# Minibinder variants against zebrafish COQ10

The target is the mitochondrial coenzyme Q-binding protein COQ10 homolog from Danio rerio.

Target sequence: LSSCGILETRRVSLPPPPSASSQMVPSRSFINLTAPLIMRRMEYSESRSINYSPEQMYDVVANVEQYQQFVPWCKKSKVTRGRNGDMRAQLEIGFPPIVERYTSEVTVIPNHQVRAVCTDGSLFNHLETLWRFTPGAAGQSCNVEFFVTFEFKSLLHSQLATMFFDEVVKQMVNAFETRAKKLYGTGVHRQQASLRRAI

The site is largely hydrophobic. A mostly helical stretch of the target presents Leu156, His157, Leu160, Met163 and Phe164, followed by the acidic Asp166 and Glu167. Nearby target loops and strands add Pro72, Trp73, Phe95, Ile98 and Glu100.

Starting binder sequence: ETREERIERNYREFERVSDKFFRATGRYSPEGLARFLRALRLLLEEDTEADLRFFILFLGFLKWVVEEFEREQ

Predicted starting complex, target first:
Amino acid sequence: LSSCGILETRRVSLPPPPSASSQMVPSRSFINLTAPLIMRRMEYSESRSINYSPEQMYDVVANVEQYQQFVPWCKKSKVTRGRNGDMRAQLEIGFPPIVERYTSEVTVIPNHQVRAVCTDGSLFNHLETLWRFTPGAAGQSCNVEFFVTFEFKSLLHSQLATMFFDEVVKQMVNAFETRAKKLYGTGVHRQQASLRRAI
Amino acid sequence: ETREERIERNYREFERVSDKFFRATGRYSPEGLARFLRALRLLLEEDTEADLRFFILFLGFLKWVVEEFEREQ
Repeated sequence: LSSCGILETRRVSLPPPPSASSQMVPSRSFINLTAPLIMRRMEYSESRSINYSPEQMYDVVANVEQYQQFVPWCKKSKVTRGRNGDMRAQLEIGFPPIVERYTSEVTVIPNHQVRAVCTDGSLFNHLETLWRFTPGAAGQSCNVEFFVTFEFKSLLHSQLATMFFDEVVKQMVNAFETRAKKLYGTGVHRQQASLRRAI
Repeated sequence: ETREERIERNYREFERVSDKFFRATGRYSPEGLARFLRALRLLLEEDTEADLRFFILFLGFLKWVVEEFEREQ
């Protein structure tokens, strides 16, 4: 139910869902003359089939306090855990000598979803990421969907970011896939156990 | 170093890195790079603390990608 791709796809998800209330009828005002052309929220998504189970990929993504070990731009990650796997993450991202610190509220659906919303970004009006994990076509594989919605406080920052942000997402997913390889071995195991039977 | 000299230095460094980045990642076009660099110039000329922090974060990411591509060669 959680496919994304507002930027690239016509899938069903999910942008701001709903609702009738969001269509408050400000129609007769001139809001469309001044505000809508600035401060647009940007969205990007990527989907990838990865040769590790949903449970394995969920574990990599949900283990936020380990990000500083393998996410190239994450220099520190500190986590305070709450109930049901939810957590508050304090992150430092960037490349020394300058890093940006921010706090995300992370909520999870075990083995299926990790959602992070930035609550105190100095550069952002909004930053939200959503990971979803579903079984892939082959046994021991996972369809990993990643969605990011961001809005910098500066329109120019947002516009610049959209010109390279797909690469940020690709490199992030690469880092998580590489981490899974380190933790669980090569993808060959999926072929040994499942593929022979399915072919 | 004057403000103008700093802005020009930062622009030149970013121009060099951006060219490499767009080529390495298969995104190069002369028009796209030019549009990107015009937006960057505007950012550097605003010269706010937020602009500088965004610039440094952004440049750091681009450099990292270029270095990764070059290491794999």

This 73-residue minibinder meets the site with three helices and the loop after helix 1. All structures and binding outcomes here come from computation, not measurement. Each round makes one or two replacements in the parent sequence, meaning the best binder so far, and is compared with it.

## Round 1: position 43

In a word, the prediction for methionine in place of Leu43 is better. On helix 2, leucine rests against target Leu156 and Leu160. Methionine keeps both and adds target His157, probably because its longer, flexible chain reaches further. Binder Trp64 also picks up target Trp73. Met43 enters the parent sequence.

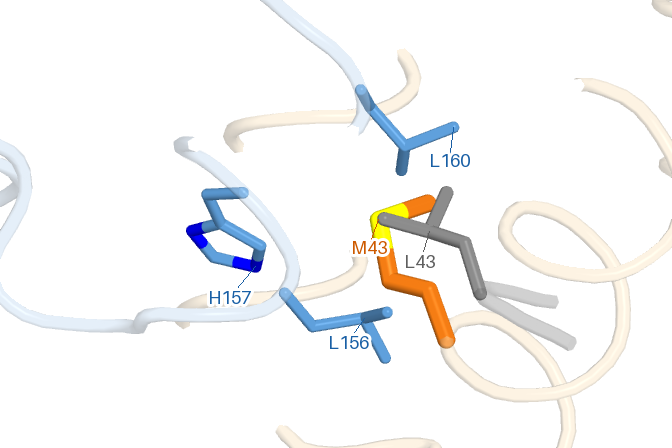
Methionine (orange) in place of Leu43 (gray), with target Leu156, His157 and Leu160 (blue). Here and below, any dashes link polar atoms that lie close in one sampled model; the discussion ignores those that don't recur across predictions.

## Round 2: position 27

The binder bearing leucine in place of Arg27 is predicted to stick to the target far worse than the parent sequence. This loop arginine forms salt bridges with target Asp166 and Glu167, whereas leucine only grazes target Arg28 and Met163. Losing the charge pairing is the likely cost, and Arg27 stays.

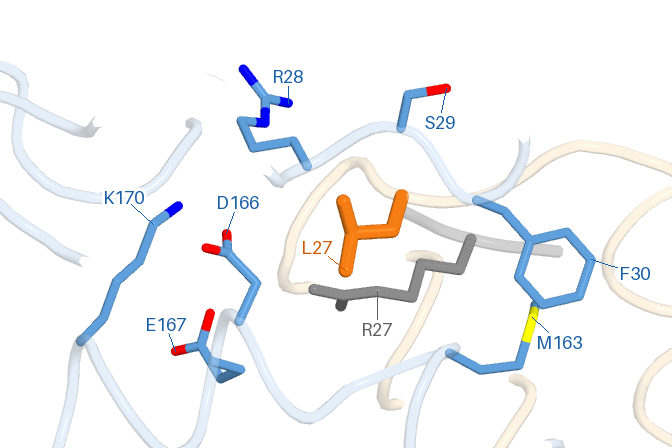
Leucine in place of Arg27, with target Arg28, Met163, Asp166, Glu167 and Lys170.

## Round 3: positions 53 and 64

Predicted affinity with valine in place of both Arg53 and Trp64 stands level with that of the parent sequence. On helix 3, position 53 gives up its salt bridge to target Glu100 but gains nonpolar contact with target Ile98 and Leu123. Position 64 keeps target Pro72 and Phe95 while losing Trp73 and Gln171. Gains and losses may cancel, and neither replacement is kept.

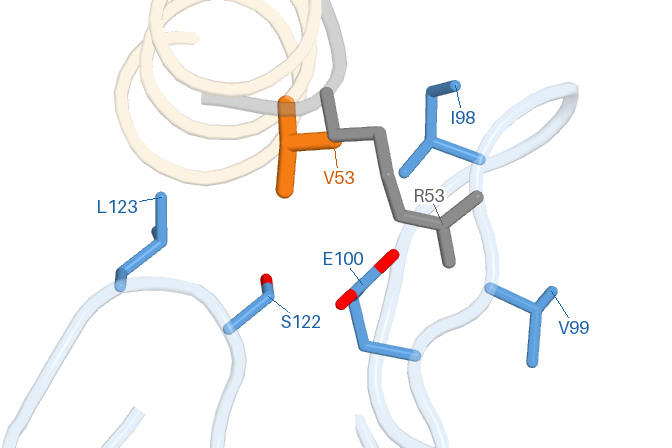
Valine in place of Arg53, with target Ile98, Glu100 and Leu123.

## Round 4: positions 61 and 65

The variant with valine in place of Phe61 and tyrosine in place of Val65 is expected to bind about the same. On helix 3, the smaller Val61 holds target Trp73, Phe95 and Val168 but loses Phe164, Glu167 and Gln171. Tyr65 hydrogen-bonds to target Glu167 and reaches Gln171, so one ring may compensate for the other. The parent sequence is unchanged.

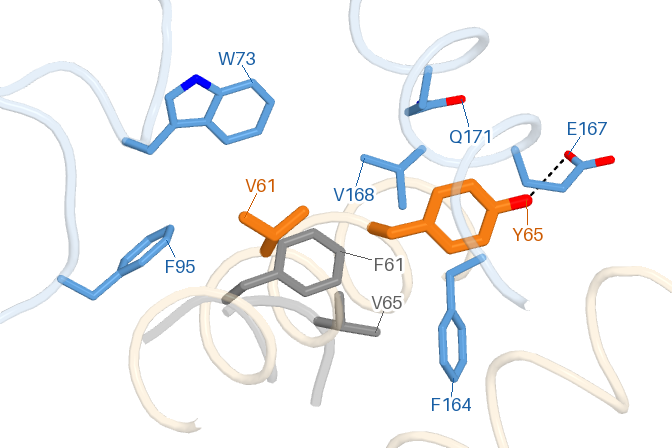
Valine in place of Phe61 and tyrosine in place of Val65, with target Trp73, Phe95, Glu167 and Gln171.

## Round 5: position 35

Glutamate in place of Arg35 is, in a word, worse by prediction. The helix 2 arginine has no stable target partner, while glutamate meets target Pro26 in a shifted binding pose. Reversing a charge may be unfavorable near an acidic site, though the contacts do not establish this. Arg35 remains.

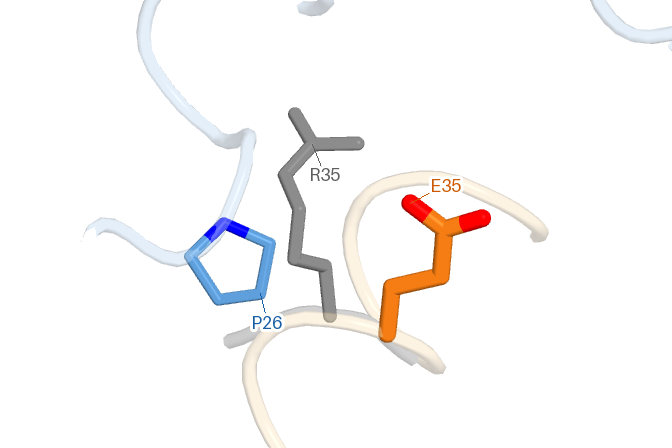
Glutamate in place of Arg35 beside target Pro26, with the old binder overlaid on the new pose.

## Round 6: position 25

With leucine in place of Thr25, the binder is modelled to hold the target far more weakly than the parent sequence does. Both side chains lie against target Glu167 from helix 1, but binder Arg27 loses its salt bridge to that glutamate. The bulkier leucine may disturb the neighboring charge pair, and it is dropped.

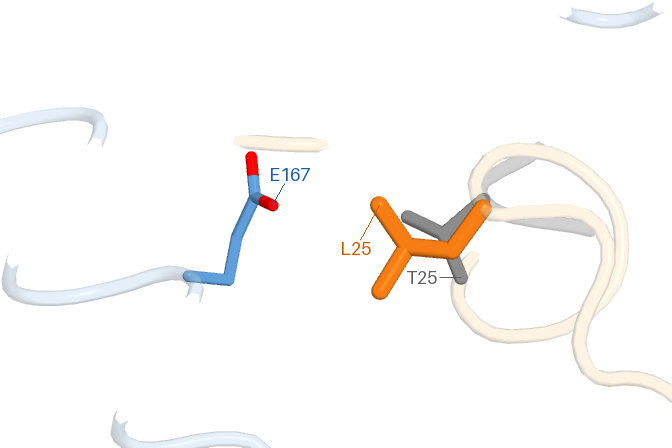
Leucine in place of Thr25 beside target Glu167, with the old binder overlaid on the new pose.

## Round 7: position 50

Computed affinity with threonine in place of Ala50 is about level with that of the parent sequence. Either residue on helix 3 only brushes target Leu123 and His157, suggesting a peripheral position where a small polar group matters little. Ala50 stays.

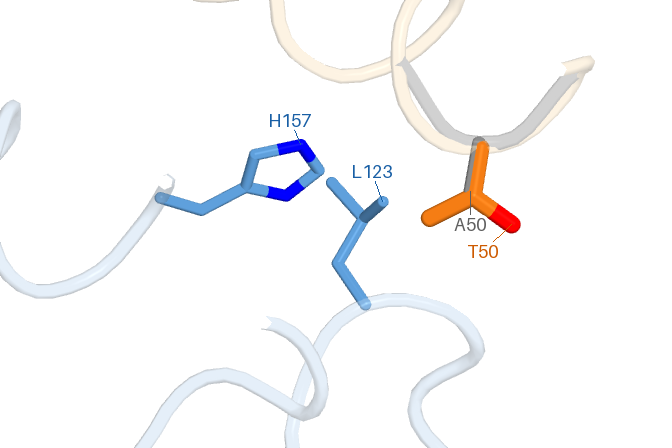
Threonine in place of Ala50, with target Leu123 and His157.

## Round 8: positions 10 and 40

For leucine in place of Asn10 and glycine in place of Leu40, the upshot is roughly unchanged predicted binding. Position 10 on helix 1 makes no lasting target contact either way, and position 40 on helix 2 only skims target Leu160. Neither seems to contribute much, and neither replacement is adopted.

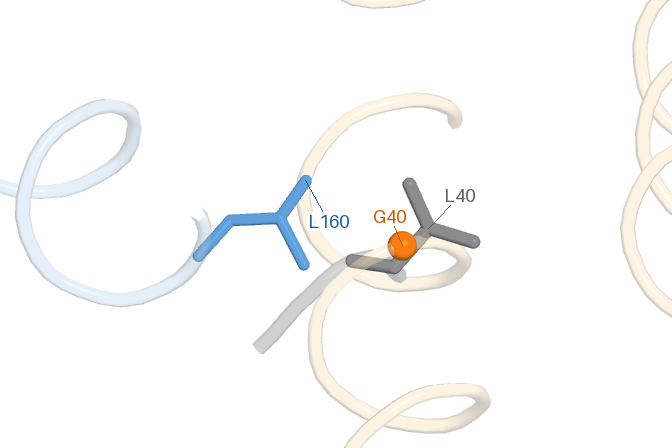
Glycine in place of Leu40, with target Leu160.

## Round 9: positions 32 and 58

The one-word prediction for lysine in place of Gly32 and valine in place of Phe58 is better. On helix 2, lysine lays its long chain against target Met163, which glycine hardly reaches, and it may also steady the helix. On helix 3, valine keeps target Phe164 but gives up Phe152. Their contributions cannot be separated, and both join the parent sequence.

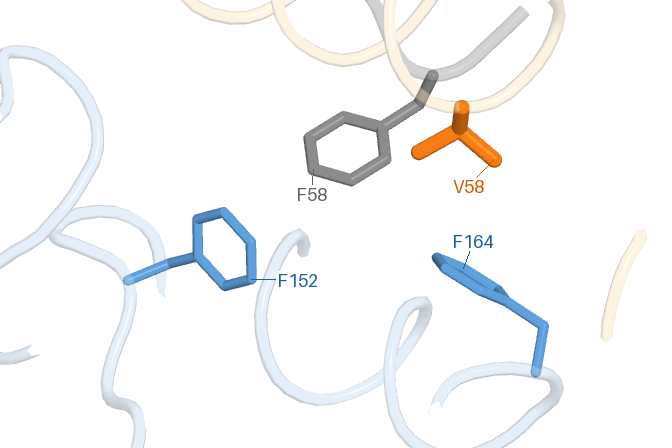
Valine in place of Phe58, with target Phe152 and Phe164.

## Round 10: positions 32 and 64

The binder bearing arginine in place of Lys32 and tyrosine in place of Trp64 is predicted to stick about as well as the parent sequence. Arginine preserves the contact with target Met163, and tyrosine covers target Pro72 and Phe95, though not Gln171. Similar chemistry plausibly explains the similar result. Neither is carried forward.

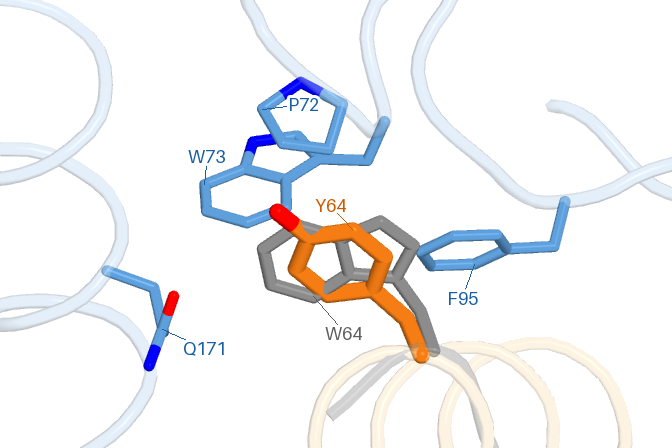
Tyrosine in place of Trp64, with target Pro72, Trp73, Phe95 and Gln171.

## Round 11: positions 25 and 61

Modelled affinity with methionine in place of Thr25 and asparagine in place of Phe61 stands far below that of the parent sequence. The small, polar asparagine retains target Val168 but loses Trp73, Phe164 and Glu167. Methionine still touches target Glu167, yet binder Arg27 loses both salt bridges. Either replacement could be responsible, and both are discarded.

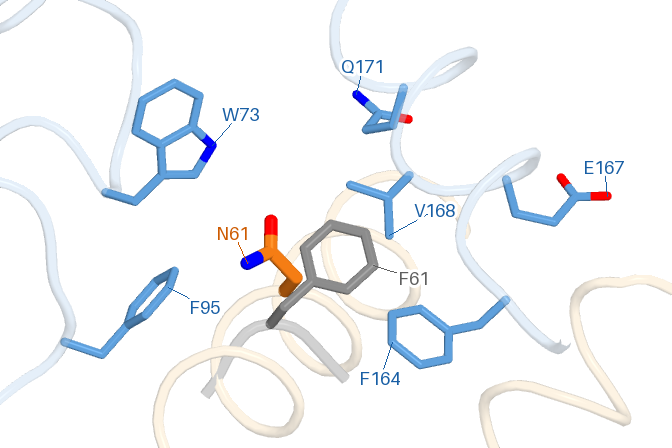
Asparagine in place of Phe61, with target Trp73, Phe164, Glu167 and Val168.

## Round 12: position 42

The variant with arginine in place of Leu42 is expected to bind worse. Leucine on helix 2 lightly touches target Leu156, while arginine finds no consistent partner. The binder shifts, and its Thr25 contact and Arg27 salt bridge with target Glu167 disappear, which may explain the decline. The parent sequence stands.

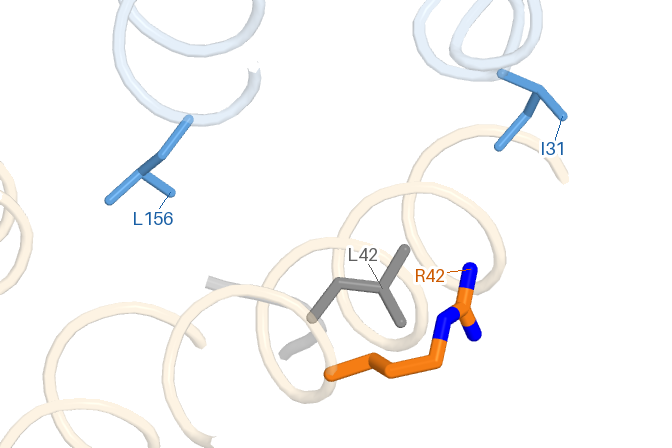
Arginine in place of Leu42, with target Ile31 and Leu156.

## Round 13: position 21

Summed up briefly, the prediction for asparagine in place of Phe21 is far worse. The helix 1 ring sits against target Phe164 and Glu167, and asparagine holds neither. Binder Arg27 also loses its bridge to target Glu167, so the ring probably both buries nonpolar surface and supports that pairing. Phe21 is retained.

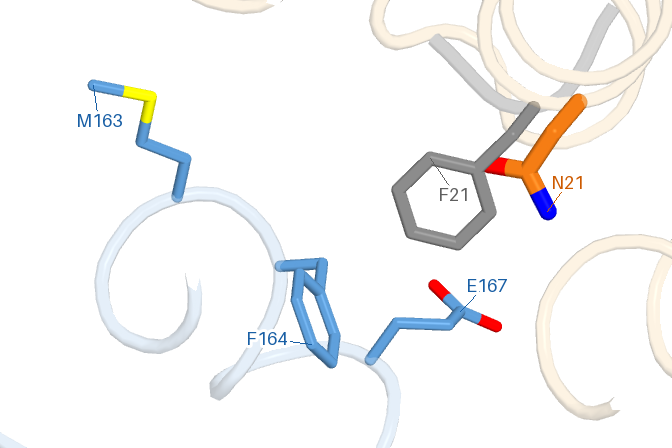
Asparagine in place of Phe21, with target Met163, Phe164 and Glu167.

## Round 14: positions 39 and 42

The binder bearing leucine in place of Ala39 and arginine in place of Leu42 is predicted to stick better than the parent sequence. On helix 2, alanine reaches only target Leu160, whereas leucine spans Leu156, Gln159 and Leu160. Arg42 now lies against target Leu156. Since that arginine alone fares worse in round 12, Leu39 appears to make the difference, perhaps by filling space along the target helix. Both enter the parent sequence.

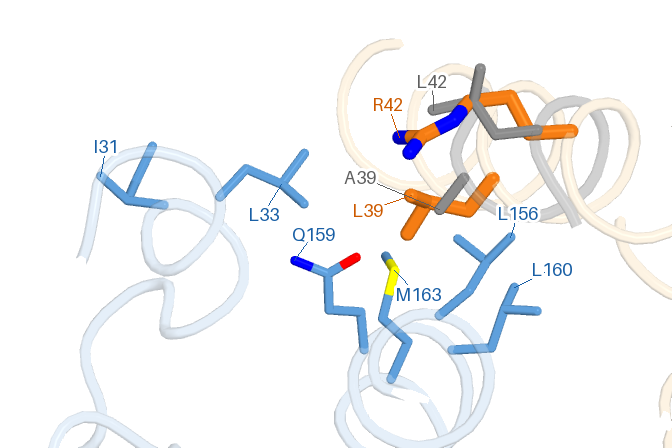
Leucine in place of Ala39 and arginine in place of Leu42, with target Leu156, Gln159 and Leu160.

## Round 15: position 64

Expected affinity with methionine in place of Trp64 stands level with that of the parent sequence. Methionine keeps target Pro72, Phe95 and Gln171 and adds Trp73, suggesting that this patch accepts a flexible nonpolar chain as readily as a ring. Trp64 stays.

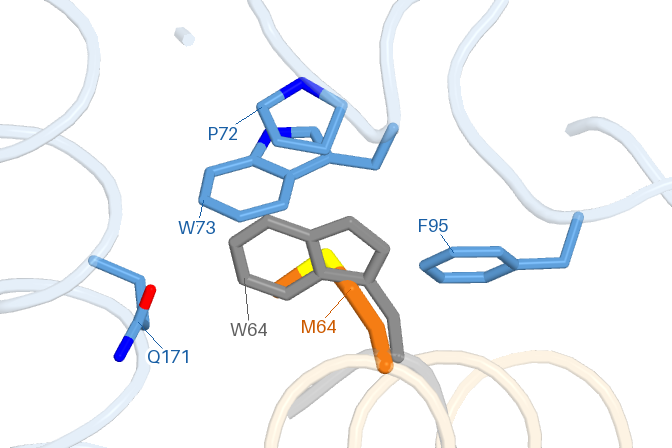
Methionine in place of Trp64, with target Pro72, Trp73, Phe95 and Gln171.

## Round 16: positions 25 and 46

For lysine in place of Thr25 and leucine in place of Glu46, the upshot is weaker predicted binding. Lysine forms a salt bridge with target Glu167 while binder Arg27 loses its own, so the two may compete. Position 46 on helix 2 only grazes target Leu156 either way. Neither replacement is tested alone, and neither is kept.

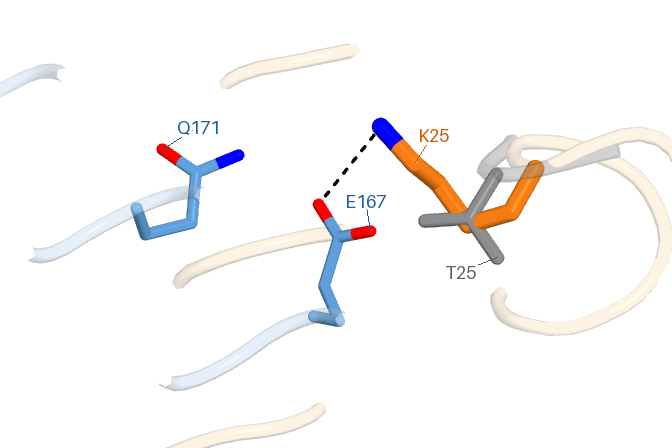
Lysine in place of Thr25, with target Glu167 and Gln171.

## Round 17: positions 25 and 51

In short, isoleucine in place of Thr25 with asparagine in place of Asp51 is predicted to be slightly worse. Asparagine on helix 3 preserves the hydrogen bond to target His157. Isoleucine still meets target Glu167, but binder Arg27 again loses its bridge there. Isoleucine branches like threonine, which might limit the harm, though the paired replacement leaves this uncertain. Both are set aside.

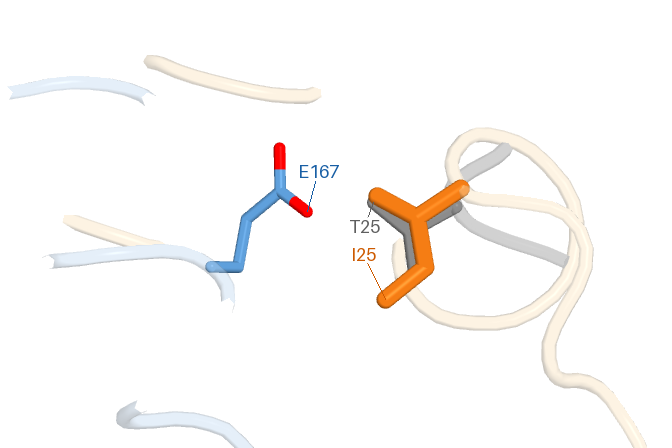
Isoleucine in place of Thr25, with target Glu167.

## Round 18: positions 32 and 36

With arginine in place of Lys32 and alanine in place of Phe36, the binder is modelled to stick about as well as the parent sequence. Here either residue at position 32 scarcely reaches target Met163. Alanine on helix 2 keeps target Met163 but loses Leu160 and Phe164. Binder Phe14 and Phe22 gain contact with target Phe164, possibly compensating. The parent sequence is unchanged.

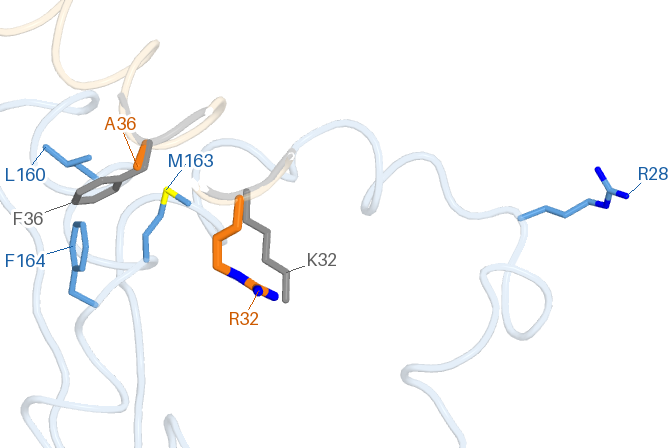
Alanine in place of Phe36 and arginine in place of Lys32, with target Arg28, Leu160, Met163 and Phe164.

## The best design

The best design overall comes from round 14 and carries Lys32, Leu39, Arg42, Met43 and Val58. It is predicted to bind far better than the starting binder, and its interface is modelled with confidence.

Final sequence: ETREERIERNYREFERVSDKFFRATGRYSPEKLARFLRLLRRMLEEDTEADLRFFILVLGFLKWVVEEFEREQ

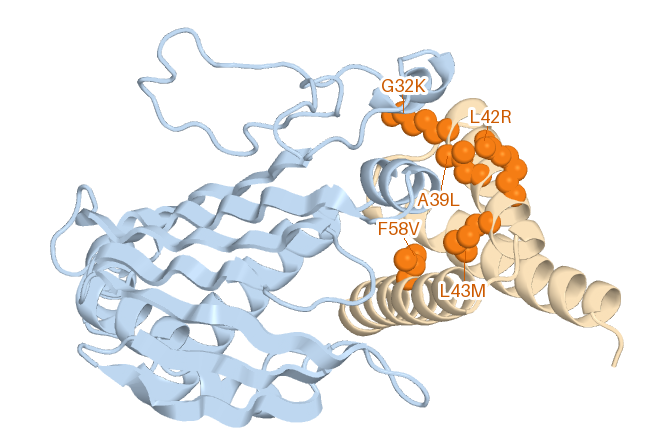
The final complex, with the target pale blue, the binder pale orange and side chains that differ from the start as orange spheres.

## What this target wants from a binder

The predictions favor a hydrophobic face with a well-placed positive charge beside it. Binder Arg27 pairs with target Asp166 and Glu167, and every variant that loses the Glu167 bridge ranks lower. Nearby, the binder does best with the large nonpolar Phe21 and the compact Thr25.

Around target Leu156 and Leu160, the predictions favor nonpolar side chains with reach: methionine at binder position 43 and leucine at 39, the latter tested only alongside Arg42. On helix 3, Phe61 covers target Trp73, Phe164 and Val168, although valine is tolerated there when paired with Tyr65. Binder position 64 accepts several hydrophobic residues, and positions 36 and 58 can shrink in the combinations tried. Binder Phe54, Ile56 and Leu57 add nonpolar contacts but are never varied.

The predictions argue against removing the binder's charge at 27, placing a small polar residue at 21, enlarging 25, reversing the charge at 35, or introducing Arg42 without Leu39. A polar residue at 61 is also suspect, though that evidence comes from a paired replacement.